# Shaping a nanobody interface against a DUF4326 protein

The starting design is a nanobody whose three binding loops, CDR1 to CDR3, sit against a largely helical face of a bacterial DUF4326 domain-containing protein. Nothing here is measured: every structure and every effect on binding is a model's prediction.

Target sequence: MIKIIKINKYKRLVNEYYIGRNFGNLEGSVLGNKFKINRDGDRKEVIEKYRKWLWKEVKKKEGKVWNELMMLVKEVKAGKDIYLSCWCKPLECHGDVIKSCIEWLIKEGH

Starting nanobody: QVQLQESGGGLVQAGGSLRLSCAASGNIDDISYTGWYRQAPGKERELVASISYRGRTDYADSVKGRFTISRDNAKNTVYLQMNSLKPEDTAVYYCAAGLAFIGYGGRSNEEYYNYWGQGTQVTVSS

The two are predicted to dock like this:
């Protein structure tokens, strides 16, 4: 189904989707967390801000964020295991919100 | 910071009807699901009905065809119309609201509902 993993840039997986920000030569995702620990709050506050931001994006049902989510939804509905990779594991992060969002979208009939 | 206030409970004869209301206030833009749960004495709390942000509804098998959940967005209020009431519908009815993307959103599992009302008693006599 959906797994959130710590990225290993030397051993990327099949059906792995990077969900972090720009990092060296690694291009950031449109799902990358726009909020930074310390600048925007502690880890819990940052994740809460990200959740609210993602909800607003999902309600639009259009744009780059929506299109990325719909691609991931299609992969999961096709029975594929997908891996969302970021630098934050084993700590909780915006990836947990993305997973819950995909599950919600499937439940809603997307 | 969401507050939920139930109303409309009471005593009713079997075969009768009641309409429960759940008025939401506070930071309500975050609500992705609202549901009604009930708990009879000595029993586990169970989901009765839920309605999503998009208006998708789900019902417990025991109430399908008799109960209808609906929403009035202008009043920030969710209703449960309960028709053809039976003594086994006797319970405390709780309104609950779930925030978008916390846990397993939209499931009937109580852990995914972040805010709860105080409950309203429904008693159906034979």
């Amino acid at each position: 189904m959906i797994k959130i993993i710590k990225i290993n840039k030397y051993k990327r997986l099949v059906n792995e989707y990077y969900i972090g920000r720009n990092f060296g030569n690694l291009e950031g995702s449109v799902l990358g967390n726009k909020f930074k620990i310390n600048r925007d709050g502690d880890r819990k506050e940052v994740i809460e801000k990200y959740r609210k931001w993602l909800w607003k994006e999902v309600k639009k049902k259009e744009g780059k964020v929506w299109n990325e989510l719909m691609m991931l939804v299609k992969e999961v509905k096709a029975g594929k295991d997908i891996y969302l990779s970021c630098w934050c594991k084993p700590l909780e992060c915006h990836g947990d919100v993305i997973k819950s969002c995909i599950e919600w979208l499937i439940k809603e009939g997307h | 910071q969401v507050q939920l206030q139930e109303s409309g409970g009471g005593l009713v004869q079997a075969g009768g009807s009641l309409r429960l209301s759940c008025a939401a206030s506070g930071n309500i833009d975050d609500i992705s699901y609202t549901g009604w749960y009930r708990q009879a004495p000595g029993k586990e709390r169970e989901l009765v009905a839920s309605i999503s942000y998009r208006g998708r509804t789900d019902y417990a098998d025991s109430v399908k065809g008799r109960f209808t959940i609906s929403r009035d967005n202008a009043k920030n209020t969710v209703y449960l119309q309960m028709n053809s009431l039976k003594p086994e519908d006797t319970a405390v009815y709780y309104c609950a609201a779930g925030l978008a993307f916390i846990g397993y959103g939209g499931r009937s599992n109580e852990e995914y509902y972040n805010y709860w009302g105080q409950g309203t008693q429904v008693t159906v006599s034979s």

Residues are numbered sequentially along each chain, without an antibody scheme. In CDR3, the binder's F101 lies among target residues R51, L54, W55, V58, V97, S100, C101 and W104, a mostly hydrophobic patch. The binder's S32, Y53 and A100 also rest on target W55, while its Y33 meets target W104. Polar contacts accompany this packing: binder D30 and D58 form salt bridges with target R51 and K107 respectively, and binder S52 hydrogen-bonds to target E108.

Each trial makes its swaps in the binder, building on the best design so far.

## The tryptophan patch and its surroundings

Trial 1 swaps D to Y at position 30 and F to W at position 101, and scores below the starting design. The first swap removes the charge that pairs with target R51, and the second puts a larger ring in the hydrophobic patch. The variant has no reliable pose, so lost attraction and crowding are both only possibilities.

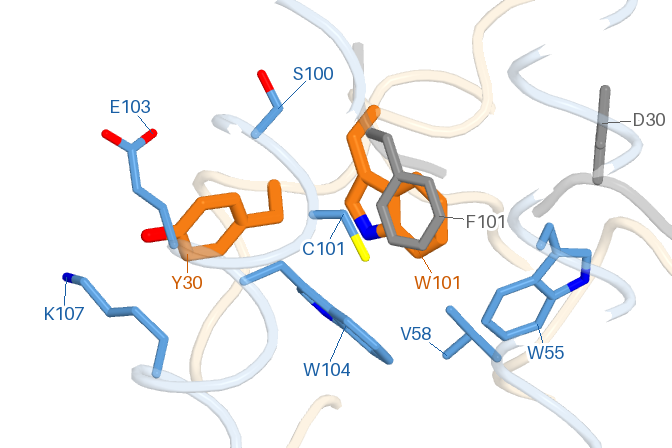
D to Y at position 30 and F to W at position 101, with old side chains gray, new ones orange, and target residues including W55, V58 and W104 blue. In every panel, a dashed line is a polar contact in that particular model; only those that persist from model to model count as bonds in the text.

Trial 2 swaps Y to A at position 53 and F to A at position 101. The modelled interaction gets far weaker. Binder Y53 normally lies against target W55 and K59, and binder F101 covers the hydrophobic patch. Alanine's methyl group probably cannot replace either ring, although the variant's placement is uncertain and the two effects cannot be separated.

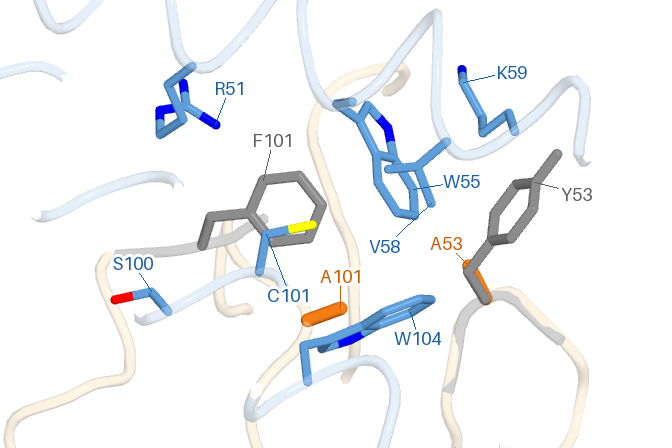
Y to A at position 53 and F to A at position 101, overlaid on the earlier pose with target W55, K59 and W104.

In trial 3, S to T at position 52 and Y to S at position 104 score below the starting design. Threonine keeps a hydroxyl, but its extra methyl might disturb the hydrogen bond to target E108. Serine at 104 lacks the ring that rests on target E103. No dependable structure emerges to decide between these explanations.

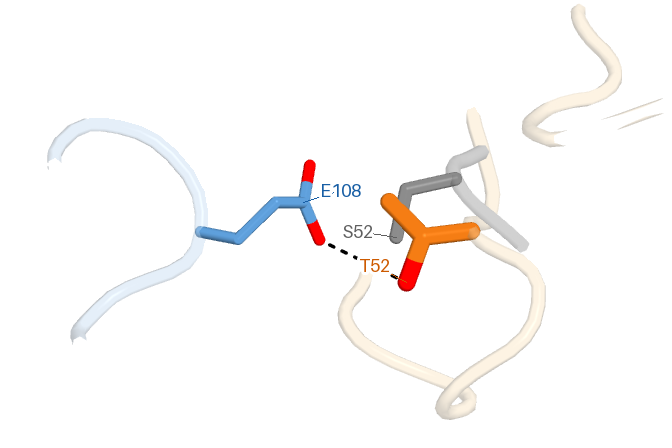
S to T at position 52, shown with target E108.

Trial 4 combines S to E at position 32 with Y to A at position 53, and scores far below the starting design. Both original residues touch target W55. The new contacts are unresolved, but adding a charge beside this tryptophan while removing a neighbouring ring plausibly spoils the packing around it.

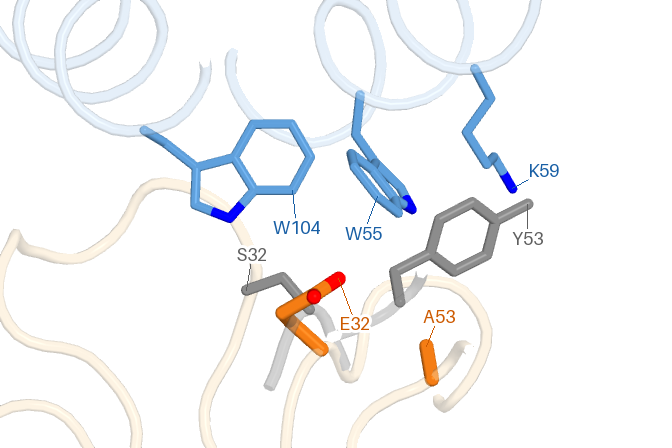
S to E at position 32 and Y to A at position 53, with target W55, K59 and W104.

With D to N at position 29 and L to F at position 99, trial 5 makes the modelled interaction weaker. Binder D29 has a backbone hydrogen bond to target W55, which asparagine could in principle keep. Binder L99 leans on target R51, where a rigid ring may fit less easily. Without a trustworthy pose, the cause stays open.

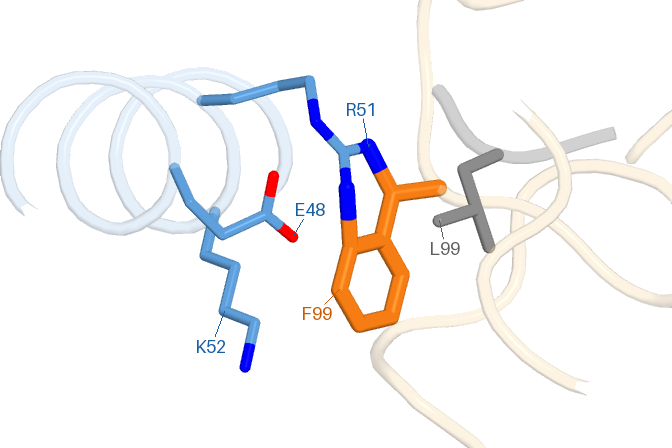
L to F at position 99, with target E48, R51 and K52.

Trial 6 makes a single swap, A to S at position 100, and scores below the starting design. The alanine touches target W55 and makes a backbone hydrogen bond to target R51. Serine's position is uncertain, but a hydroxyl in such a spot may give up its surrounding water without finding a new partner.

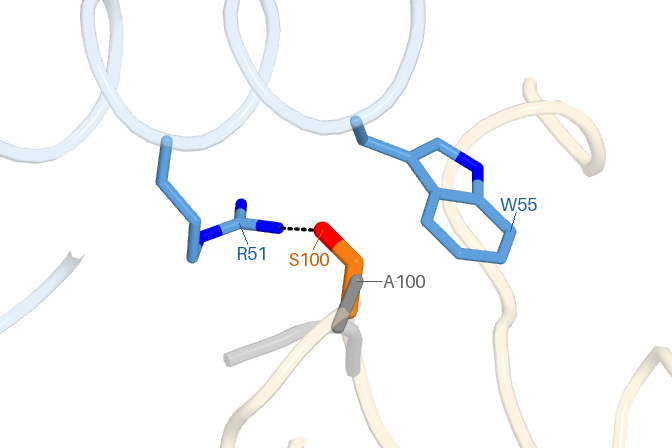
A to S at position 100, with target R51 and W55.

## The charged rim

Trial 7 swaps D to S at position 30 and Y to P at position 104, and the modelled interaction gets weaker. Serine cannot form the salt bridge to target R51. Proline removes the ring beside target E103 and restricts the CDR3 backbone. Either could matter, and the model does not settle on a pose.

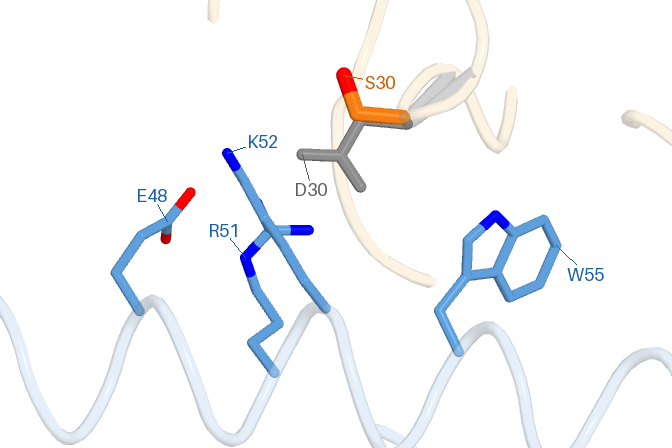
D to S at position 30, overlaid on the earlier pose with target E48, R51, K52 and W55.

Trial 8, D to F at position 30 alone, scores below the starting design. The aspartate pairs with target R51 but also lies near the negative target E48. Phenylalanine removes both attraction and repulsion while adding bulk. Although its placement is unreliable, the result suggests that the salt bridge is worth the nearby like charge.

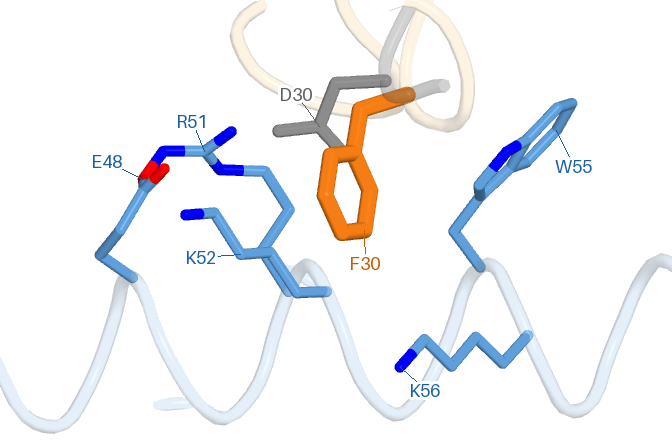
D to F at position 30, with target residues including E48, R51 and W55.

In trial 9, the swaps are D to E at position 30 and Y to F at position 33. The modelled interaction gets weaker. Both are conservative: glutamate keeps the charge that suits target R51, and phenylalanine keeps the ring that meets target W104. The acid's reach or the tyrosine's hydroxyl may matter, but there is no firm pose to show which.

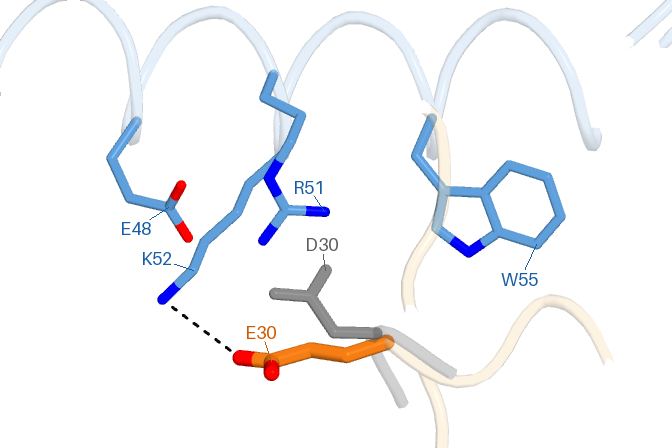
D to E at position 30, with target E48, R51, K52 and W55.

Trial 10 swaps Y to K at position 53 and scores below the starting design. Tyrosine offers a broad surface to target W55 and K59. Lysine is narrower and would bring a positive charge toward K59. The new geometry is uncertain, but this single swap suggests that the site prefers a ring.

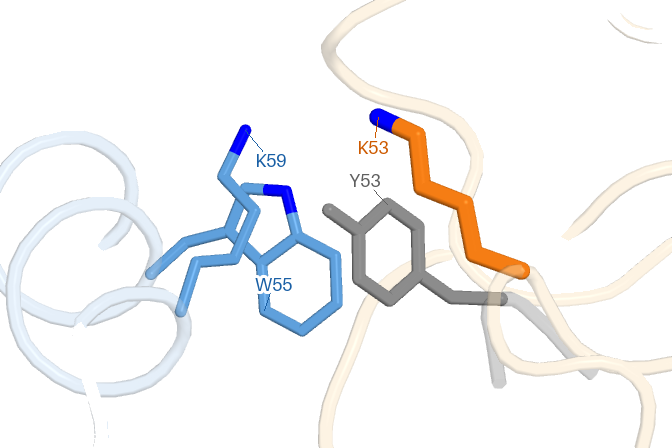
Y to K at position 53, overlaid on the earlier pose with target W55 and K59.

Trial 11 pairs R to H at position 54 with A to G at position 100, and the modelled interaction gets weaker. Binder R54 rests on target E108, close to the like charge of target K61. Histidine should ease that repulsion but has less reach, while glycine loses the methyl against target W55. The variant cannot be placed reliably, and neither swap can be singled out.

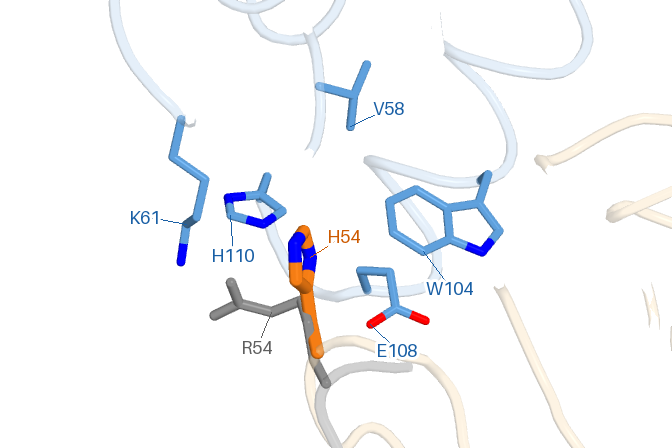
R to H at position 54, with target residues including K61, W104 and E108.

Trial 12 introduces D to K at position 30 and R to K at position 54. It scores below the starting design, which remains the best design so far. No clear pose results, but the charges offer a likely reason: position 30 would now repel target R51, and position 54 stays positive near target K61.

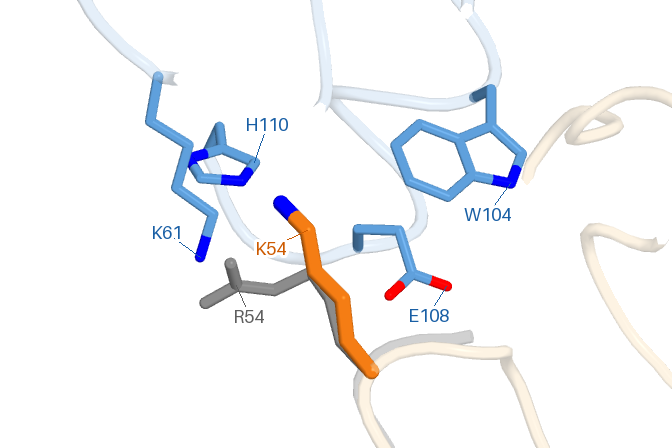
R to K at position 54, overlaid on the earlier pose with target K61, W104, E108 and H110.

## Around the target's W104 and E108

Trial 13 swaps G to Y at position 105 and scores above the starting design. Glycine has no lasting contact with the target, whereas tyrosine lies against target W104 and K107 and hydrogen-bonds to target E108. The gain probably comes from a side chain that offers both a packing surface and a polar tip. Binder Y105 is carried forward.

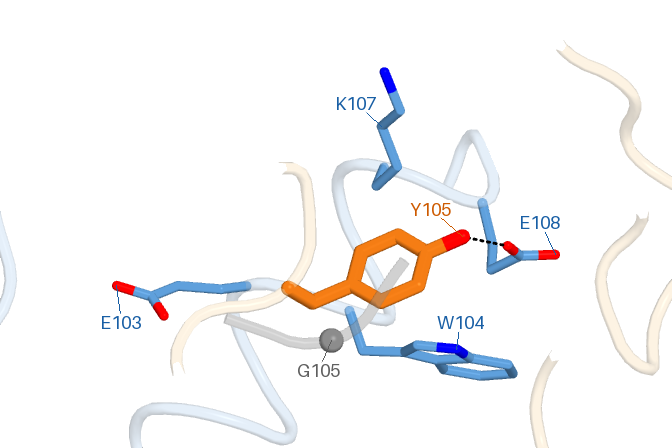
G to Y at position 105, with target E103, W104, K107 and E108.

Trial 14 swaps D to S at position 30 and Y to G at position 105, and scores far below the best design so far. It removes both the charge facing target R51 and the ring that reaches target W104, K107 and E108. The pose is uncertain, but losses on both sides of the interface would fit the size of the drop.

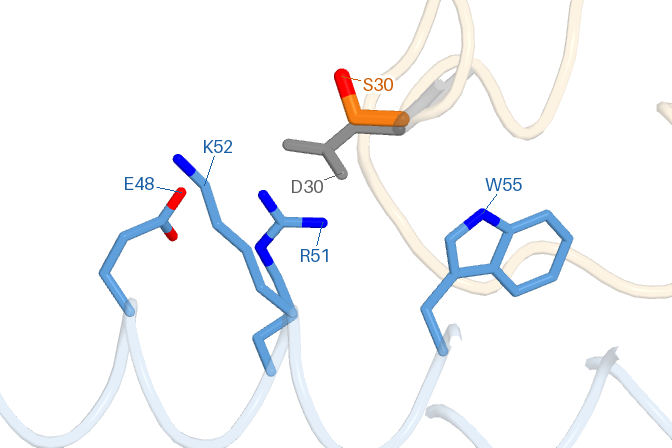
D to S at position 30, superimposed on the earlier pose with target E48, R51, K52 and W55.

Trial 15 brings together S to A at position 32 and R to F at position 54. The modelled interaction gets stronger, and both swaps are kept. Alanine touches target W55 and W104, as the serine does by this stage, but is less polar. Phenylalanine gives up arginine's packing and backbone hydrogen bond with target E108, and settles against target V58, K59, K61 and W104 with no charge to repel K61.

Lysine has a long hydrocarbon stem, so this apparently charged surface can plausibly suit a hydrophobic ring. Elsewhere, binder D29 gains a backbone hydrogen bond to target K59, and binder L99 leaves target R51. Position 54 shows the larger change in contacts, but neither swap is tested alone.

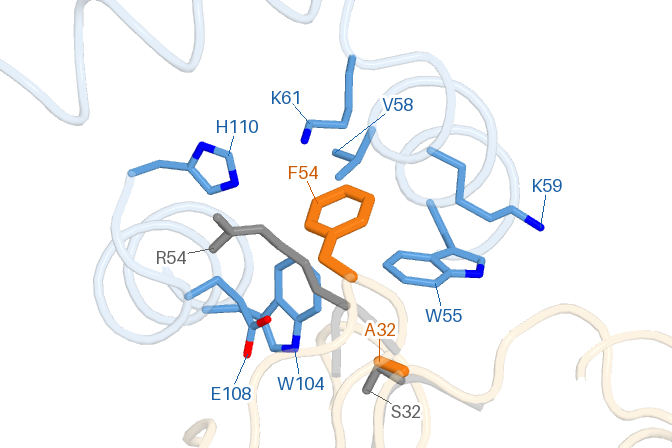
S to A at position 32 and R to F at position 54, with target residues including W55, V58, K59, K61 and W104.

## CDR3 beside the target's E48 and E103

Trial 16 swaps D to E at position 58 and I to R at position 102, and scores above the best design so far. Binder D58 no longer holds its initial salt bridge, and glutamate finds no stable partner either. Arginine at 102 keeps isoleucine's packing against target R51 and adds a salt bridge to target E48. That attraction may outweigh the like charge of R51, though a contribution from position 58 cannot be excluded. Both swaps are carried forward.

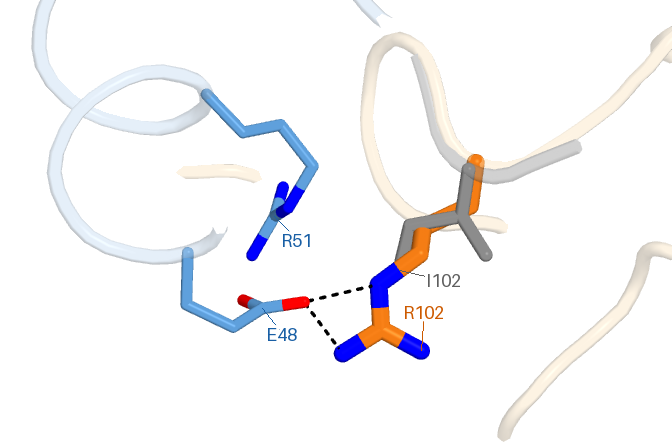
I to R at position 102, with target E48 and R51.

In trial 17, Y to D at position 104 and N to R at position 109 leave the modelled interaction about the same. Binder Y104 now only grazes target E103, and aspartate makes no lasting contact. The new arginine approaches the positive target K107, while the binder's R107 loses a salt bridge to target E108. These changes look unfavorable, so the contacts do not explain the level result. Neither swap is kept.

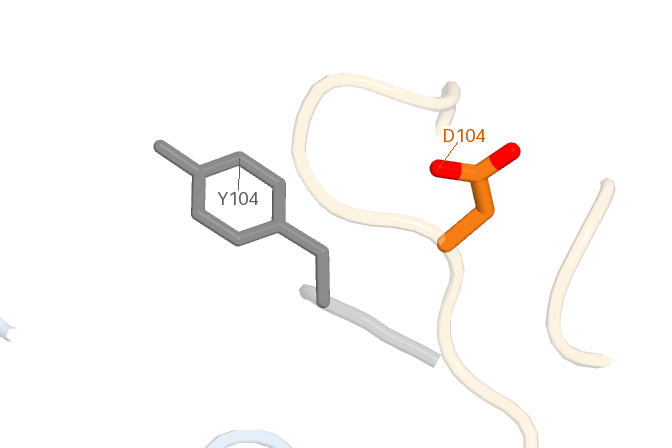
Y to D at position 104, with the old binder laid onto the new pose and no target residue near enough to draw.

Trial 18 makes R to G at position 102 and Y to D at position 104, and scores below the best design so far. Neither new residue holds a target contact, so the salt bridge to target E48 and this position's packing on target R51 disappear. Because the same aspartate is tolerated in trial 17, the swap at 102 is the likelier cause.

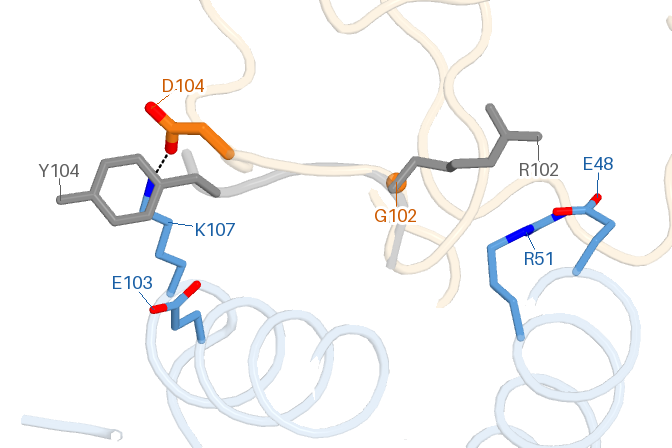
R to G at position 102 and Y to D at position 104, with target E48, R51, E103 and K107.

Trial 19 combines Y to D at position 104 with S to R at position 108, and scores about level with the best design so far. Here the aspartate lies near the like charge of target E103, while binder position 108 has no consistent contact before or after. Both positions appear peripheral in this design, and neither swap is kept.

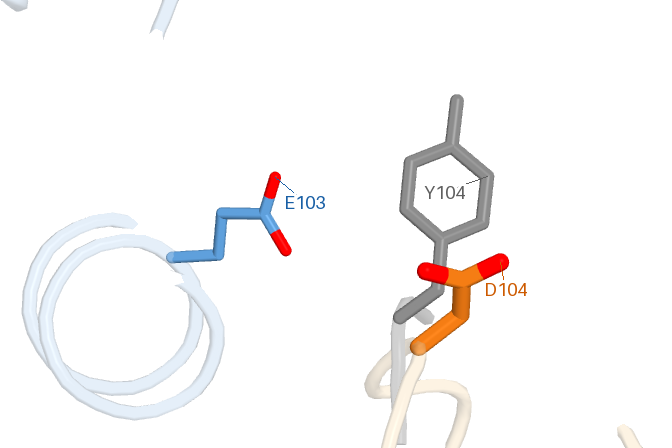
Y to D at position 104, with target E103.

## The interface as a whole

The best design overall comes from trial 16 and scores far above the start. It carries A32, F54, E58, R102 and Y105, and its interface is predicted with confidence.

Final nanobody: QVQLQESGGGLVQAGGSLRLSCAASGNIDDIAYTGWYRQAPGKERELVASISYFGRTEYADSVKGRFTISRDNAKNTVYLQMNSLKPEDTAVYYCAAGLAFRGYYGRSNEEYYNYWGQGTQVTVSS

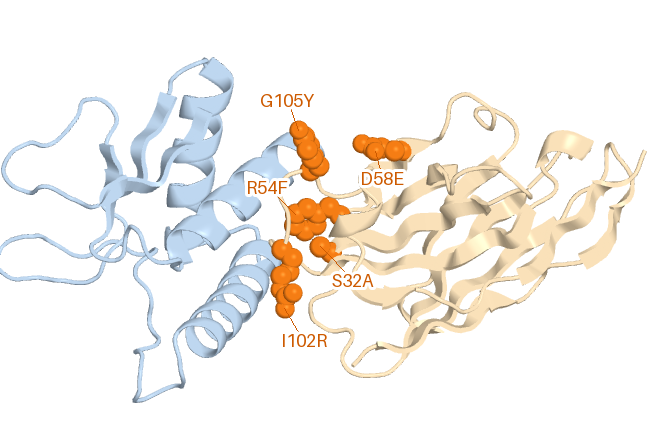
The final complex, with the target pale blue, the binder pale orange, and side chains that differ from the start as orange spheres.

The predictions favor a binder that covers target W55, W104 and their hydrophobic neighbours with aromatic rings. Binder F101 is central, supported by Y33, Y53 and F54, with small nonpolar side chains at 32 and 100. Tyrosine at 105 is also favored over glycine, although the contacts it makes on introduction are not evident in the final model.

Around that core, the predictions favor matched polar partners: aspartate at binder position 30 for target R51, and arginine at 102 for target E48. In the final model, binder D29 also pairs with target K59, binder S52, R56 and R107 engage target E108, and binder G103 makes a backbone hydrogen bond to target S100. Binder positions 58, 104, 108 and 109 appear to carry little of this interface.

The swaps to avoid, on these predictions, are those that strip the rings from 53 and 101, bring a charge or hydroxyl to the small sites at 32 and 100, or cut 102 back to glycine. Every variant that replaces binder D30 also scores lower, as does the one that enlarges 101, although most of these carry a second swap that may share the blame.